Side-chain substitutions in a nanobody against a DUF669 domain-containing protein

Target, a DUF669 domain-containing protein: MTFLKLDHDNIFEGGLADGTYEVVVYLTKQDAAKSGTEFINLDLIVRNDVEQKGKNMHVFHKIWASKETGQFNAQAINTIGKALQLQNGKEYSSLEELMQDMTFKTCRVTVKNEESEYNGNTYQNLNVKKWDVSNLTGPLGHEFKKKDDSFATDGKPLDISDDDLPF

Starting nanobody, numbered sequentially along the chain: QVQLVESGGGMVQPGGSLRLSCAASGFDFGLYRMSWVRRAPGKGPEWVSSIGALGLTKLYADSVKGRFTISRDNAKNTLYLQMNSLKPEDTALYYCAKGLRPKKLSGGDWGQGTQVTVSS

Predicted complex (target, then binder):
Amino acid sequence: MTFLKLDHDNIFEGGLADGTYEVVVYLTKQDAAKSGTEFINLDLIVRNDVEQKGKNMHVFHKIWASKETGQFNAQAINTIGKALQLQNGKEYSSLEELMQDMTFKTCRVTVKNEESEYNGNTYQNLNVKKWDVSNLTGPLGHEFKKKDDSFATDGKPLDISDDDLPF
Amino acid sequence: QVQLVESGGGMVQPGGSLRLSCAASGFDFGLYRMSWVRRAPGKGPEWVSSIGALGLTKLYADSVKGRFTISRDNAKNTLYLQMNSLKPEDTALYYCAKGLRPKKLSGGDWGQGTQVTVSS
Repeated sequence: MTFLKLDHDNIFEGGLADGTYEVVVYLTKQDAAKSGTEFINLDLIVRNDVEQKGKNMHVFHKIWASKETGQFNAQAINTIGKALQLQNGKEYSSLEELMQDMTFKTCRVTVKNEESEYNGNTYQNLNVKKWDVSNLTGPLGHEFKKKDDSFATDGKPLDISDDDLPF
Repeated sequence: QVQLVESGGGMVQPGGSLRLSCAASGFDFGLYRMSWVRRAPGKGPEWVSSIGALGLTKLYADSVKGRFTISRDNAKNTLYLQMNSLKPEDTALYYCAKGLRPKKLSGGDWGQGTQVTVSS
């Protein structure tokens, strides 16, 4: 009986596969792309206290201001807030307060690896396609490895659309 | 109902300074880009400056760049314009506006304006 046949072609290559994952919000940040378009960046970690693949891997999600109106989409923010089970009807005095309330909350996300093209180059992006309430109850048991600036490895996002802020 | 109330205008000599304020209510102020627009006597509206909802991106018309500074306090729902080194050509009615961009000044919510007069 073979316990394992070593297969150099079946190795971990560092990407999170398409699928649905239980995640925790680790960090949040307000930022702007080189174009000046503002966004909120969420660092989601695949929980290590749940039997699932990709434990401790990061999923970054950006909520963009509209280029046309400069407005953040309240519906997009509410969708995430509901998935994180933030209190319905709670009033926040700032986006910073809301983002602090999101930190260490849990939810379930469905992600997909998608291609995009920019200046003739093809890029692979891991995109959140769906936000759901976590299937789990009870206290968070996720063990955080080290608190550092994970956004430093995310890089500045490409704002591919024409950011024709009018000068 | 959206309300935008500008204040801080007045008369000042050339080279002087003024700070304009805009108190906002009736909408989620911290989610919107905000702008200053001015209307000089006998002229159409001229975009002056905009600030992104997060306060990270600030844009200025060339005519005011280096002299004016836009800022916001999202906890107080207040927009500001610090105007330094004022010139007679800065004389105008200054409006606070929700969500505008320089190439499209139509629509949207505007305040009543505050008068700035720069003269000897």

Every structure and binding outcome here is predicted from a computer model of the interface, and none is measured.

1. The first variant changes leucine 54 to tyrosine and leucine 56 to asparagine in CDR2. In the starting nanobody, our initial reference, both leucines rest against the target's Gln30 and Glu38, with Leu54 also reaching target Phe72 and Leu56 target Asp31. The pair is expected to reduce affinity sharply. No reliable bound pose emerges, and this variant alone cannot separate the two effects.

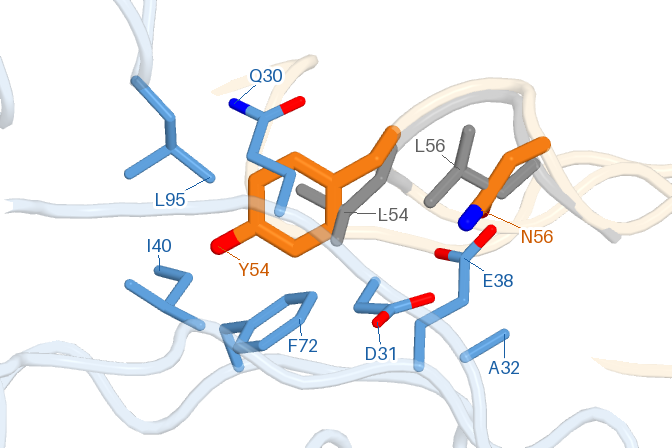
Leucine 54 to tyrosine and leucine 56 to asparagine are overlaid on the reference pose, with old side chains gray, new ones orange, and target residues, including Gln30, Glu38 and Phe72, blue. These views use one predicted model apiece and draw its polar contacts as dashes; the text counts only contacts that most of the models share.

2. This variant changes leucine 31 to isoleucine and glycine 52 to tyrosine. Leu31, in CDR1, touches target Phe72 and Leu95 and shares a backbone hydrogen bond with Phe72, while Gly52, in CDR2, grazes target Glu38. A large reduction in affinity is expected. The complex cannot be modelled reliably, perhaps because tyrosine needs much more room than glycine, though isoleucine's branching could also matter.

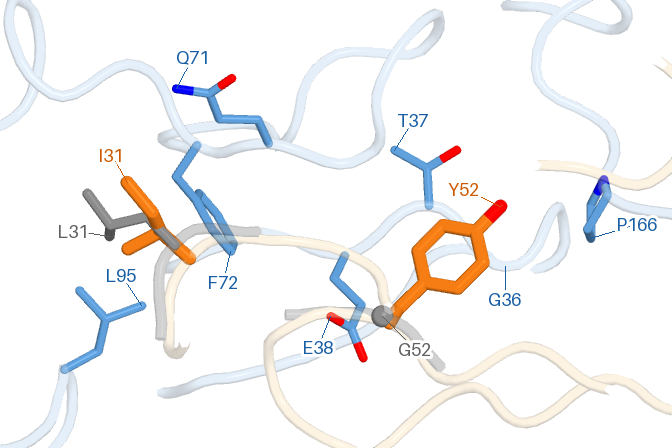
Leucine 31 to isoleucine and glycine 52 to tyrosine appear with target residues including Glu38, Phe72 and Leu95.

3. Three substitutions come together: tyrosine 32 to phenylalanine, leucine 54 to phenylalanine and arginine 101 to glycine. Tyr32 in CDR1 hydrogen-bonds to target Gln71, Leu54 meets target Gln30, Glu38 and Phe72, and Arg101 in CDR3 leans on target Glu68. They are expected to reduce affinity greatly. With no dependable pose, the lost hydroxyl, the bulkier residue 54 and a looser CDR3 all remain possible causes.

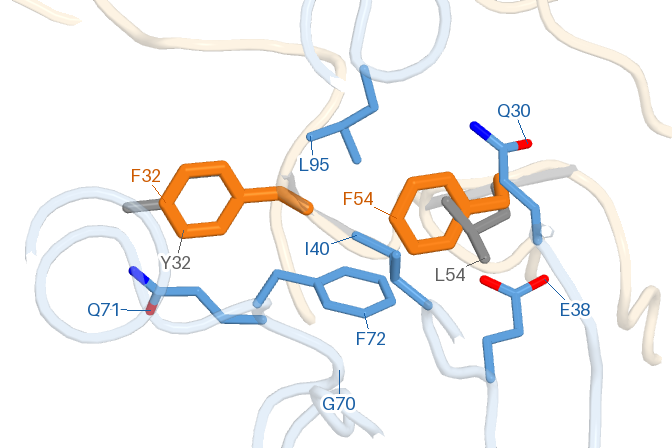
Leucine 54 to phenylalanine and tyrosine 32 to phenylalanine are overlaid on the reference pose near target Gln30, Glu38, Gln71 and Phe72.

4. Leucine 56 to asparagine is now tried alone, replacing a side chain that lies against target Gln30, Asp31 and Glu38. Expected affinity is greatly reduced, so this substitution could by itself account for variant 1. The nanobody's placement becomes uncertain. Asparagine is close to leucine in size but polar, which suggests that this patch prefers a nonpolar partner: even polar target residues offer carbon atoms to pack against.

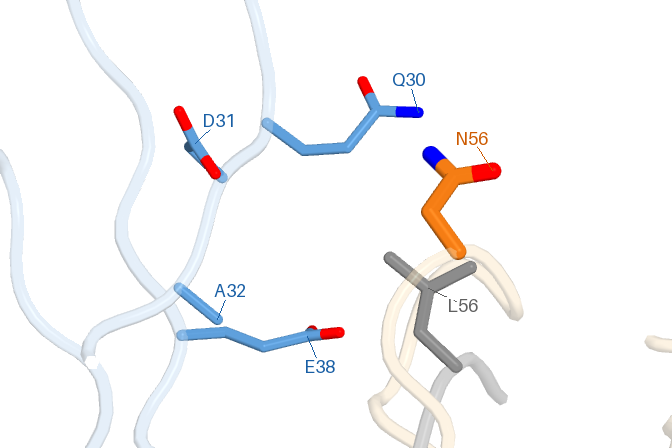
Leucine 56 to asparagine is shown beside target Gln30, Asp31, Ala32 and Glu38.

5. In CDR3, glycine 99 to aspartate adds a side chain where the nanobody only brushes target Thr69. It is expected to reduce affinity. No trustworthy pose is available to explain why, although a new negative charge may be hard to accommodate in this version of the loop.

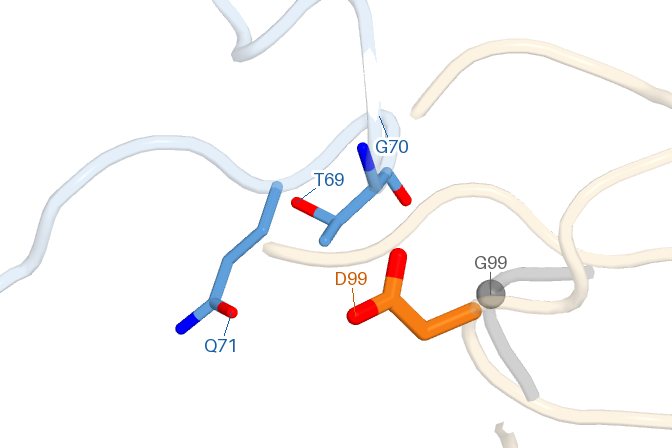
Glycine 99 to aspartate is overlaid on the reference pose beside target Thr69, Gly70 and Gln71.

6. Leucine 54 to tyrosine returns, paired with leucine 59 to tryptophan. In the reference, Leu54 contacts target Gln30, Glu38 and Phe72, and Leu59 meets the target's terminal Phe167. The expected reduction in affinity is large. The model settles on no clear arrangement; either aromatic ring might crowd CDR2, but neither is tested alone.

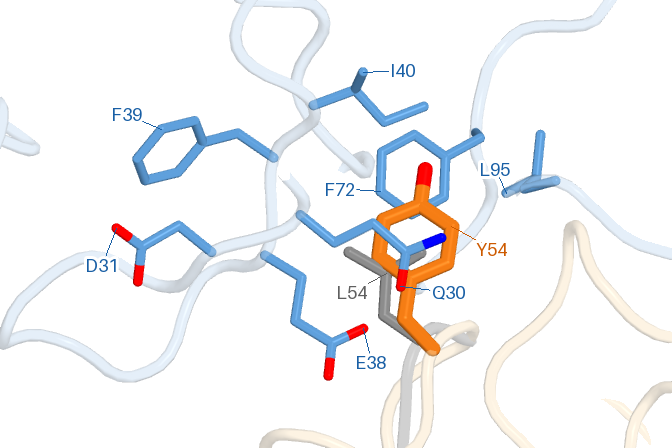
Leucine 54 to tyrosine is overlaid on the reference pose among target residues including Gln30, Glu38 and Phe72.

7. Proline 102 to methionine alters a CDR3 residue that also rests on target Phe167. This substitution is expected to reduce affinity strongly, and the new contacts cannot be assigned with confidence. Proline restricts the backbone, so a flexible methionine may cost the loop its shape despite being hydrophobic.

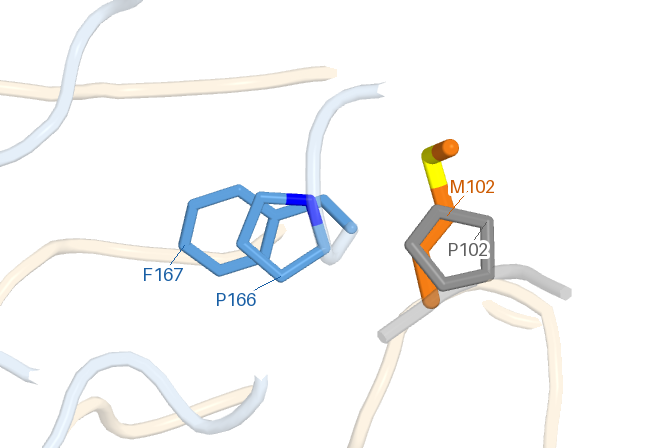
Proline 102 to methionine is shown with target Pro166 and Phe167.

8. The next variant combines leucine 54 to isoleucine with lysine 103 to histidine. Leu54 sits against target Gln30, Glu38 and Phe72, whereas Lys103 in CDR3 has no lasting target contact. Together they are expected to reduce affinity substantially. No convincing complex results. Position 54 may be sensitive to where its side chain branches, but an indirect effect of His103 is also possible.

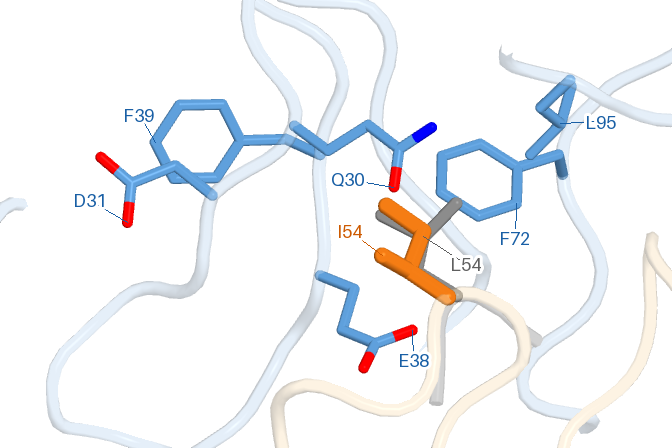
Leucine 54 to isoleucine appears among target residues including Gln30, Glu38 and Phe72.

9. Each CDR receives a substitution: tyrosine 32 to asparagine, leucine 56 to isoleucine and arginine 101 to proline. Tyr32 hydrogen-bonds to target Gln71, Leu56 covers target Gln30, Asp31 and Glu38, and Arg101 touches target Glu68. The combination is expected to enhance affinity and becomes the reference. Asn32 still touches Gln71, Ile56 keeps leucine's contacts, including the backbone hydrogen bond to Glu38, and Pro101 only skims Glu68. These contacts do not explain the gain. Isoleucine and proline may stiffen their loops, but no single substitution can take the credit.

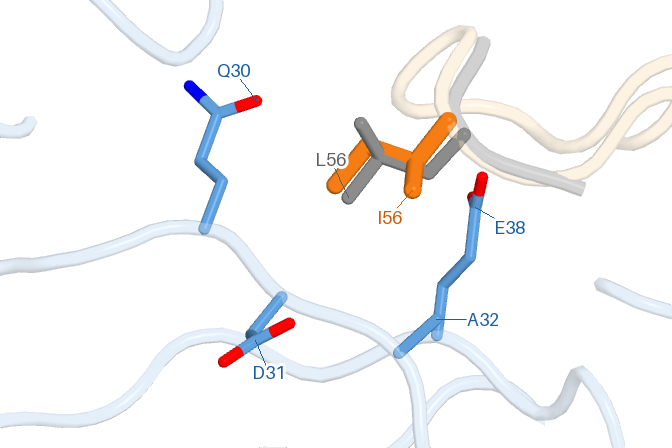
Leucine 56 to isoleucine is shown against target Gln30, Asp31, Ala32 and Glu38.

10. Aspartate 28 to threonine is paired with glycine 99 to aspartate. Asp28 in CDR1 has no consistent target contact, and Gly99 lightly touches target Thr69. Enhanced affinity is expected, and both substitutions pass into the reference. Thr28 stays out of contact, while Asp99 packs against Thr69. Binder Arg33 trades a hydrogen bond to the backbone of target Thr69 for one to Lys67, and binder Leu31 shifts from target Leu95 to Ile77. Since Asp99 is unfavorable in variant 5, either its effect depends on the surrounding substitutions or Thr28 outweighs its cost.

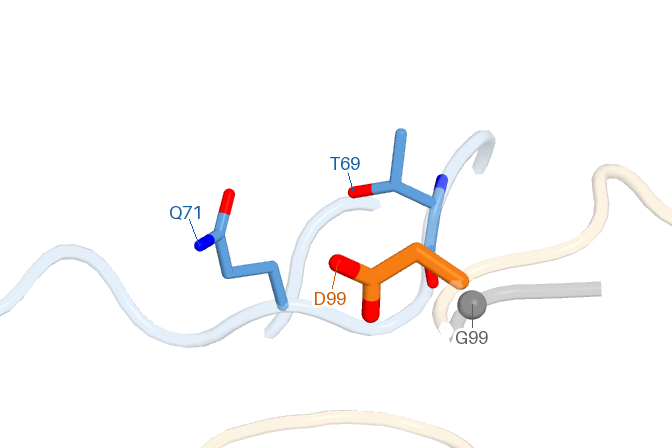
Glycine 99 to aspartate appears beside target Thr69 and Gln71.

11. This variant changes arginine 33 to leucine and glycine 52 to histidine. Arg33 in CDR1 hydrogen-bonds to the backbone of target Lys67, Glu68 and Gly70 and lies along Thr69 and Gly70; Gly52 grazes target Glu38. The changes are expected to reduce affinity severely. Leu33 retains only packing against Gly70. His52 meets Glu38 and binder Gly55 gains a backbone bond to it, but binder Leu31, Ile56 and Asp99 each lose packing. Leucine's inability to replace arginine's hydrogen bonds is a likely cause, possibly compounded by crowding from histidine.

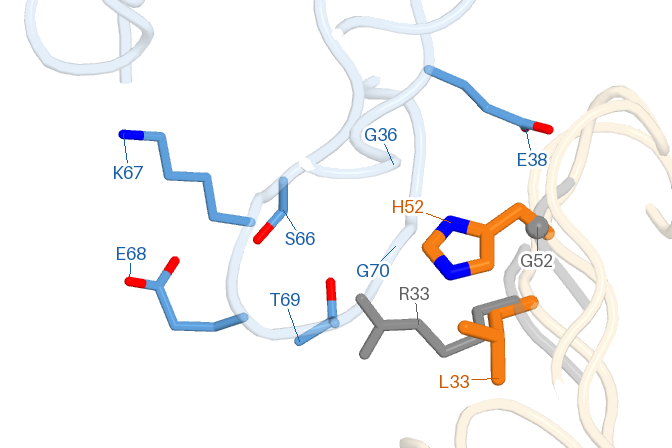
Arginine 33 to leucine and glycine 52 to histidine appear with target Gly36, Glu38 and Ser66 through Gly70.

12. Lysine 58 to threonine shortens a CDR2 residue that makes no persistent contact with the target. Affinity is expected to stay about the same, so the reference keeps lysine. Thr58 likewise stays clear of the target, which probably explains the tolerance. Binder Arg33 regains its bond to the backbone of target Thr69, without evident benefit.

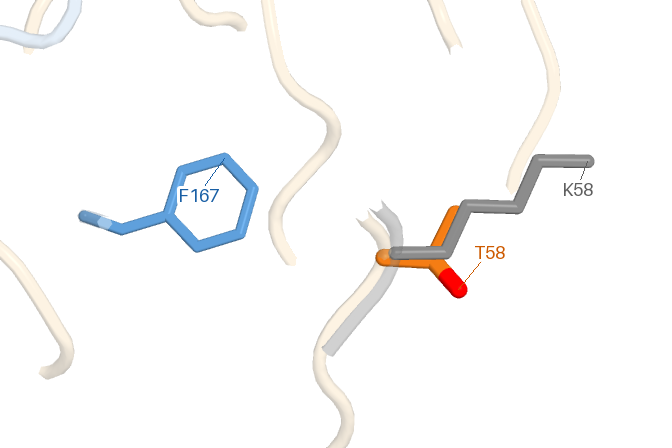
Lysine 58 to threonine is shown with target Phe167.

13. Glycine 52 to lysine places a long, positive side chain where the nanobody just reaches target Glu38. A steep reduction in affinity is expected, and the binding geometry is unresolved. Opposite charges can attract, but a side chain must first fit. Together with the tyrosine and histidine variants, this suggests that position 52 has little room.

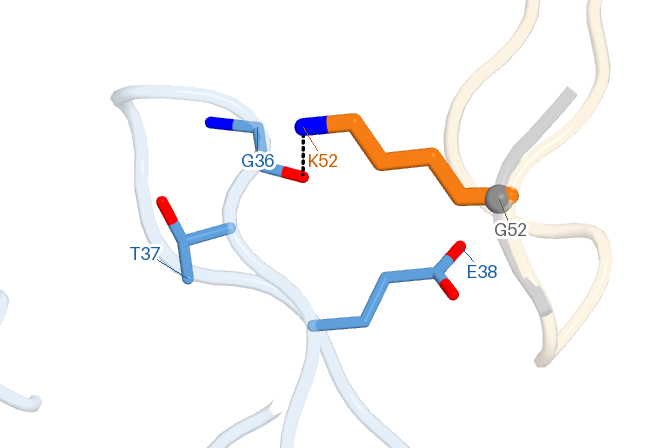
Glycine 52 to lysine appears beside target Gly36, Thr37 and Glu38.

14. Leucine 105 to threonine changes a CDR3 residue with no stable target contact. It is expected to enhance affinity, and the variant becomes the reference. Thr105 makes no regular contact either, but binder Pro101 now packs against target Glu68. The benefit seems indirect, with the smaller, more polar residue perhaps letting the loop settle closer.

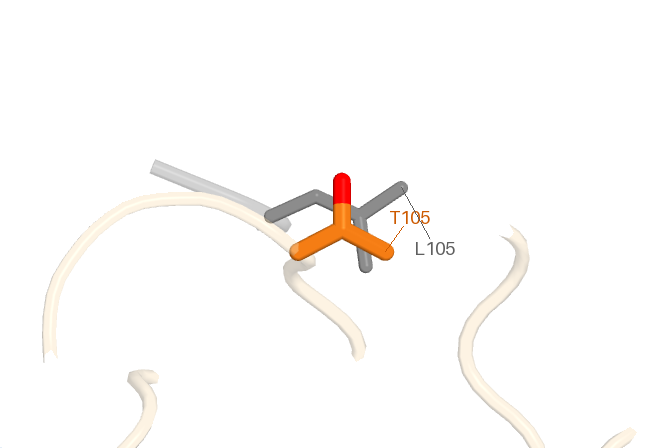
Leucine 105 to threonine is shown with no target residue near enough to draw.

15. Isoleucine 56 to valine trims a carbon from the side chain covering target Gln30, Asp31, Ala32 and Glu38. The change is expected to reduce affinity, so isoleucine stays. Val56 keeps the same partners, but binder Arg33 loses its backbone hydrogen bond with target Gly70. Binder Leu31 moves from target Ile77 to Leu95, and binder Leu54 gains target Phe39 and Ile40. The shorter side chain may fill its space less well and shift the whole interface.

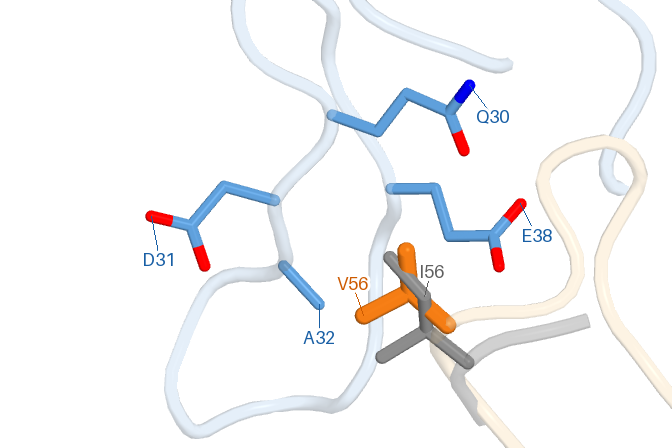
Isoleucine 56 to valine is shown against target Gln30, Asp31, Ala32 and Glu38.

16. This variant combines asparagine 32 to threonine, isoleucine 56 to lysine and proline 102 to lysine. In the reference, Asn32 hydrogen-bonds to target Gln71, Ile56 covers target Gln30 through Ala32 and Glu38, and Pro102 skims target Lys67 and Glu68. Expected affinity is sharply reduced. Thr32 loses the hydrogen bond, Lys56 loses Ala32, and Lys102 finds no regular partner. Binder Asp99 and Pro101 also lose their packing, and Arg33 swaps its bond to target Lys67 for one to Thr69. Removing proline may unsettle CDR3, though any of the substitutions could contribute.

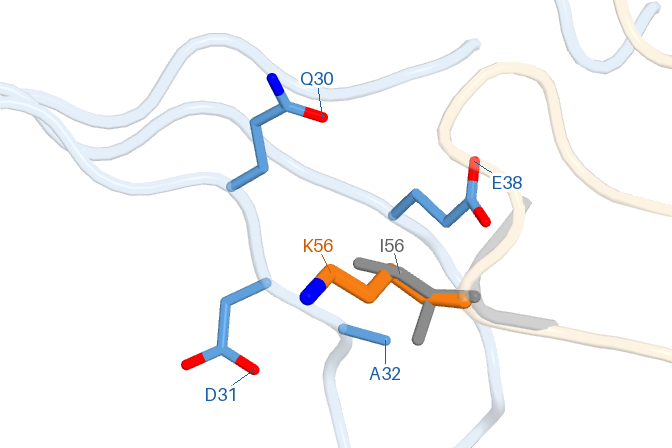
Isoleucine 56 to lysine appears beside target Gln30, Asp31, Ala32 and Glu38.

The best design overall is variant 14. It carries aspartate 28 to threonine, tyrosine 32 to asparagine, leucine 56 to isoleucine, glycine 99 to aspartate, arginine 101 to proline and leucine 105 to threonine. Together these are expected to enhance affinity greatly over the start, and the interface is confidently modelled.

Its sequence: QVQLVESGGGMVQPGGSLRLSCAASGFTFGLNRMSWVRRAPGKGPEWVSSIGALGITKLYADSVKGRFTISRDNAKNTLYLQMNSLKPEDTALYYCAKDLPPKKTSGGDWGQGTQVTVSS

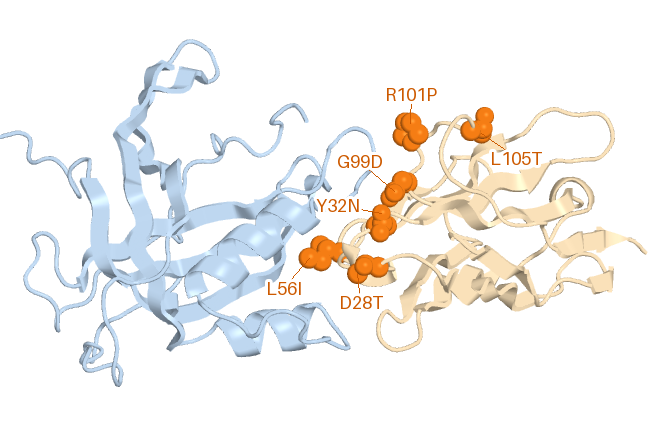
The whole final complex shows the target in pale blue and the nanobody in pale orange, with side chains that differ from the start as orange spheres.

Against this target, the predictions favor a binder that holds two neighboring sites, largely through hydrogen bonds involving backbone atoms. At one, the backbone of binder residues 53 to 57 gathers around Glu38 on a target strand. The preferred residues there are glycine at 52, leucine at 54 and a nonpolar side chain of isoleucine's size at 56, although Leu54 is only ever replaced alongside other changes. At the other site, CDR1 follows the target loop from Lys67 to Phe72: hydrophobic Leu31 meets target Phe72 and Ile77, polar Asn32 bonds to target Gln71, and the long Arg33 bonds to the loop's backbone.

In CDR3, the predictions favor keeping Pro102 and placing threonine at 105, with Asp99 and Pro101 against target Thr69 and Glu68, though those two are supported only in combination with other substitutions. They disfavor large side chains at 52 and asparagine or valine at 56. Less directly, they argue against aromatic rings at 54, lysine at 56 and giving up the hydrogen bonds of Arg33.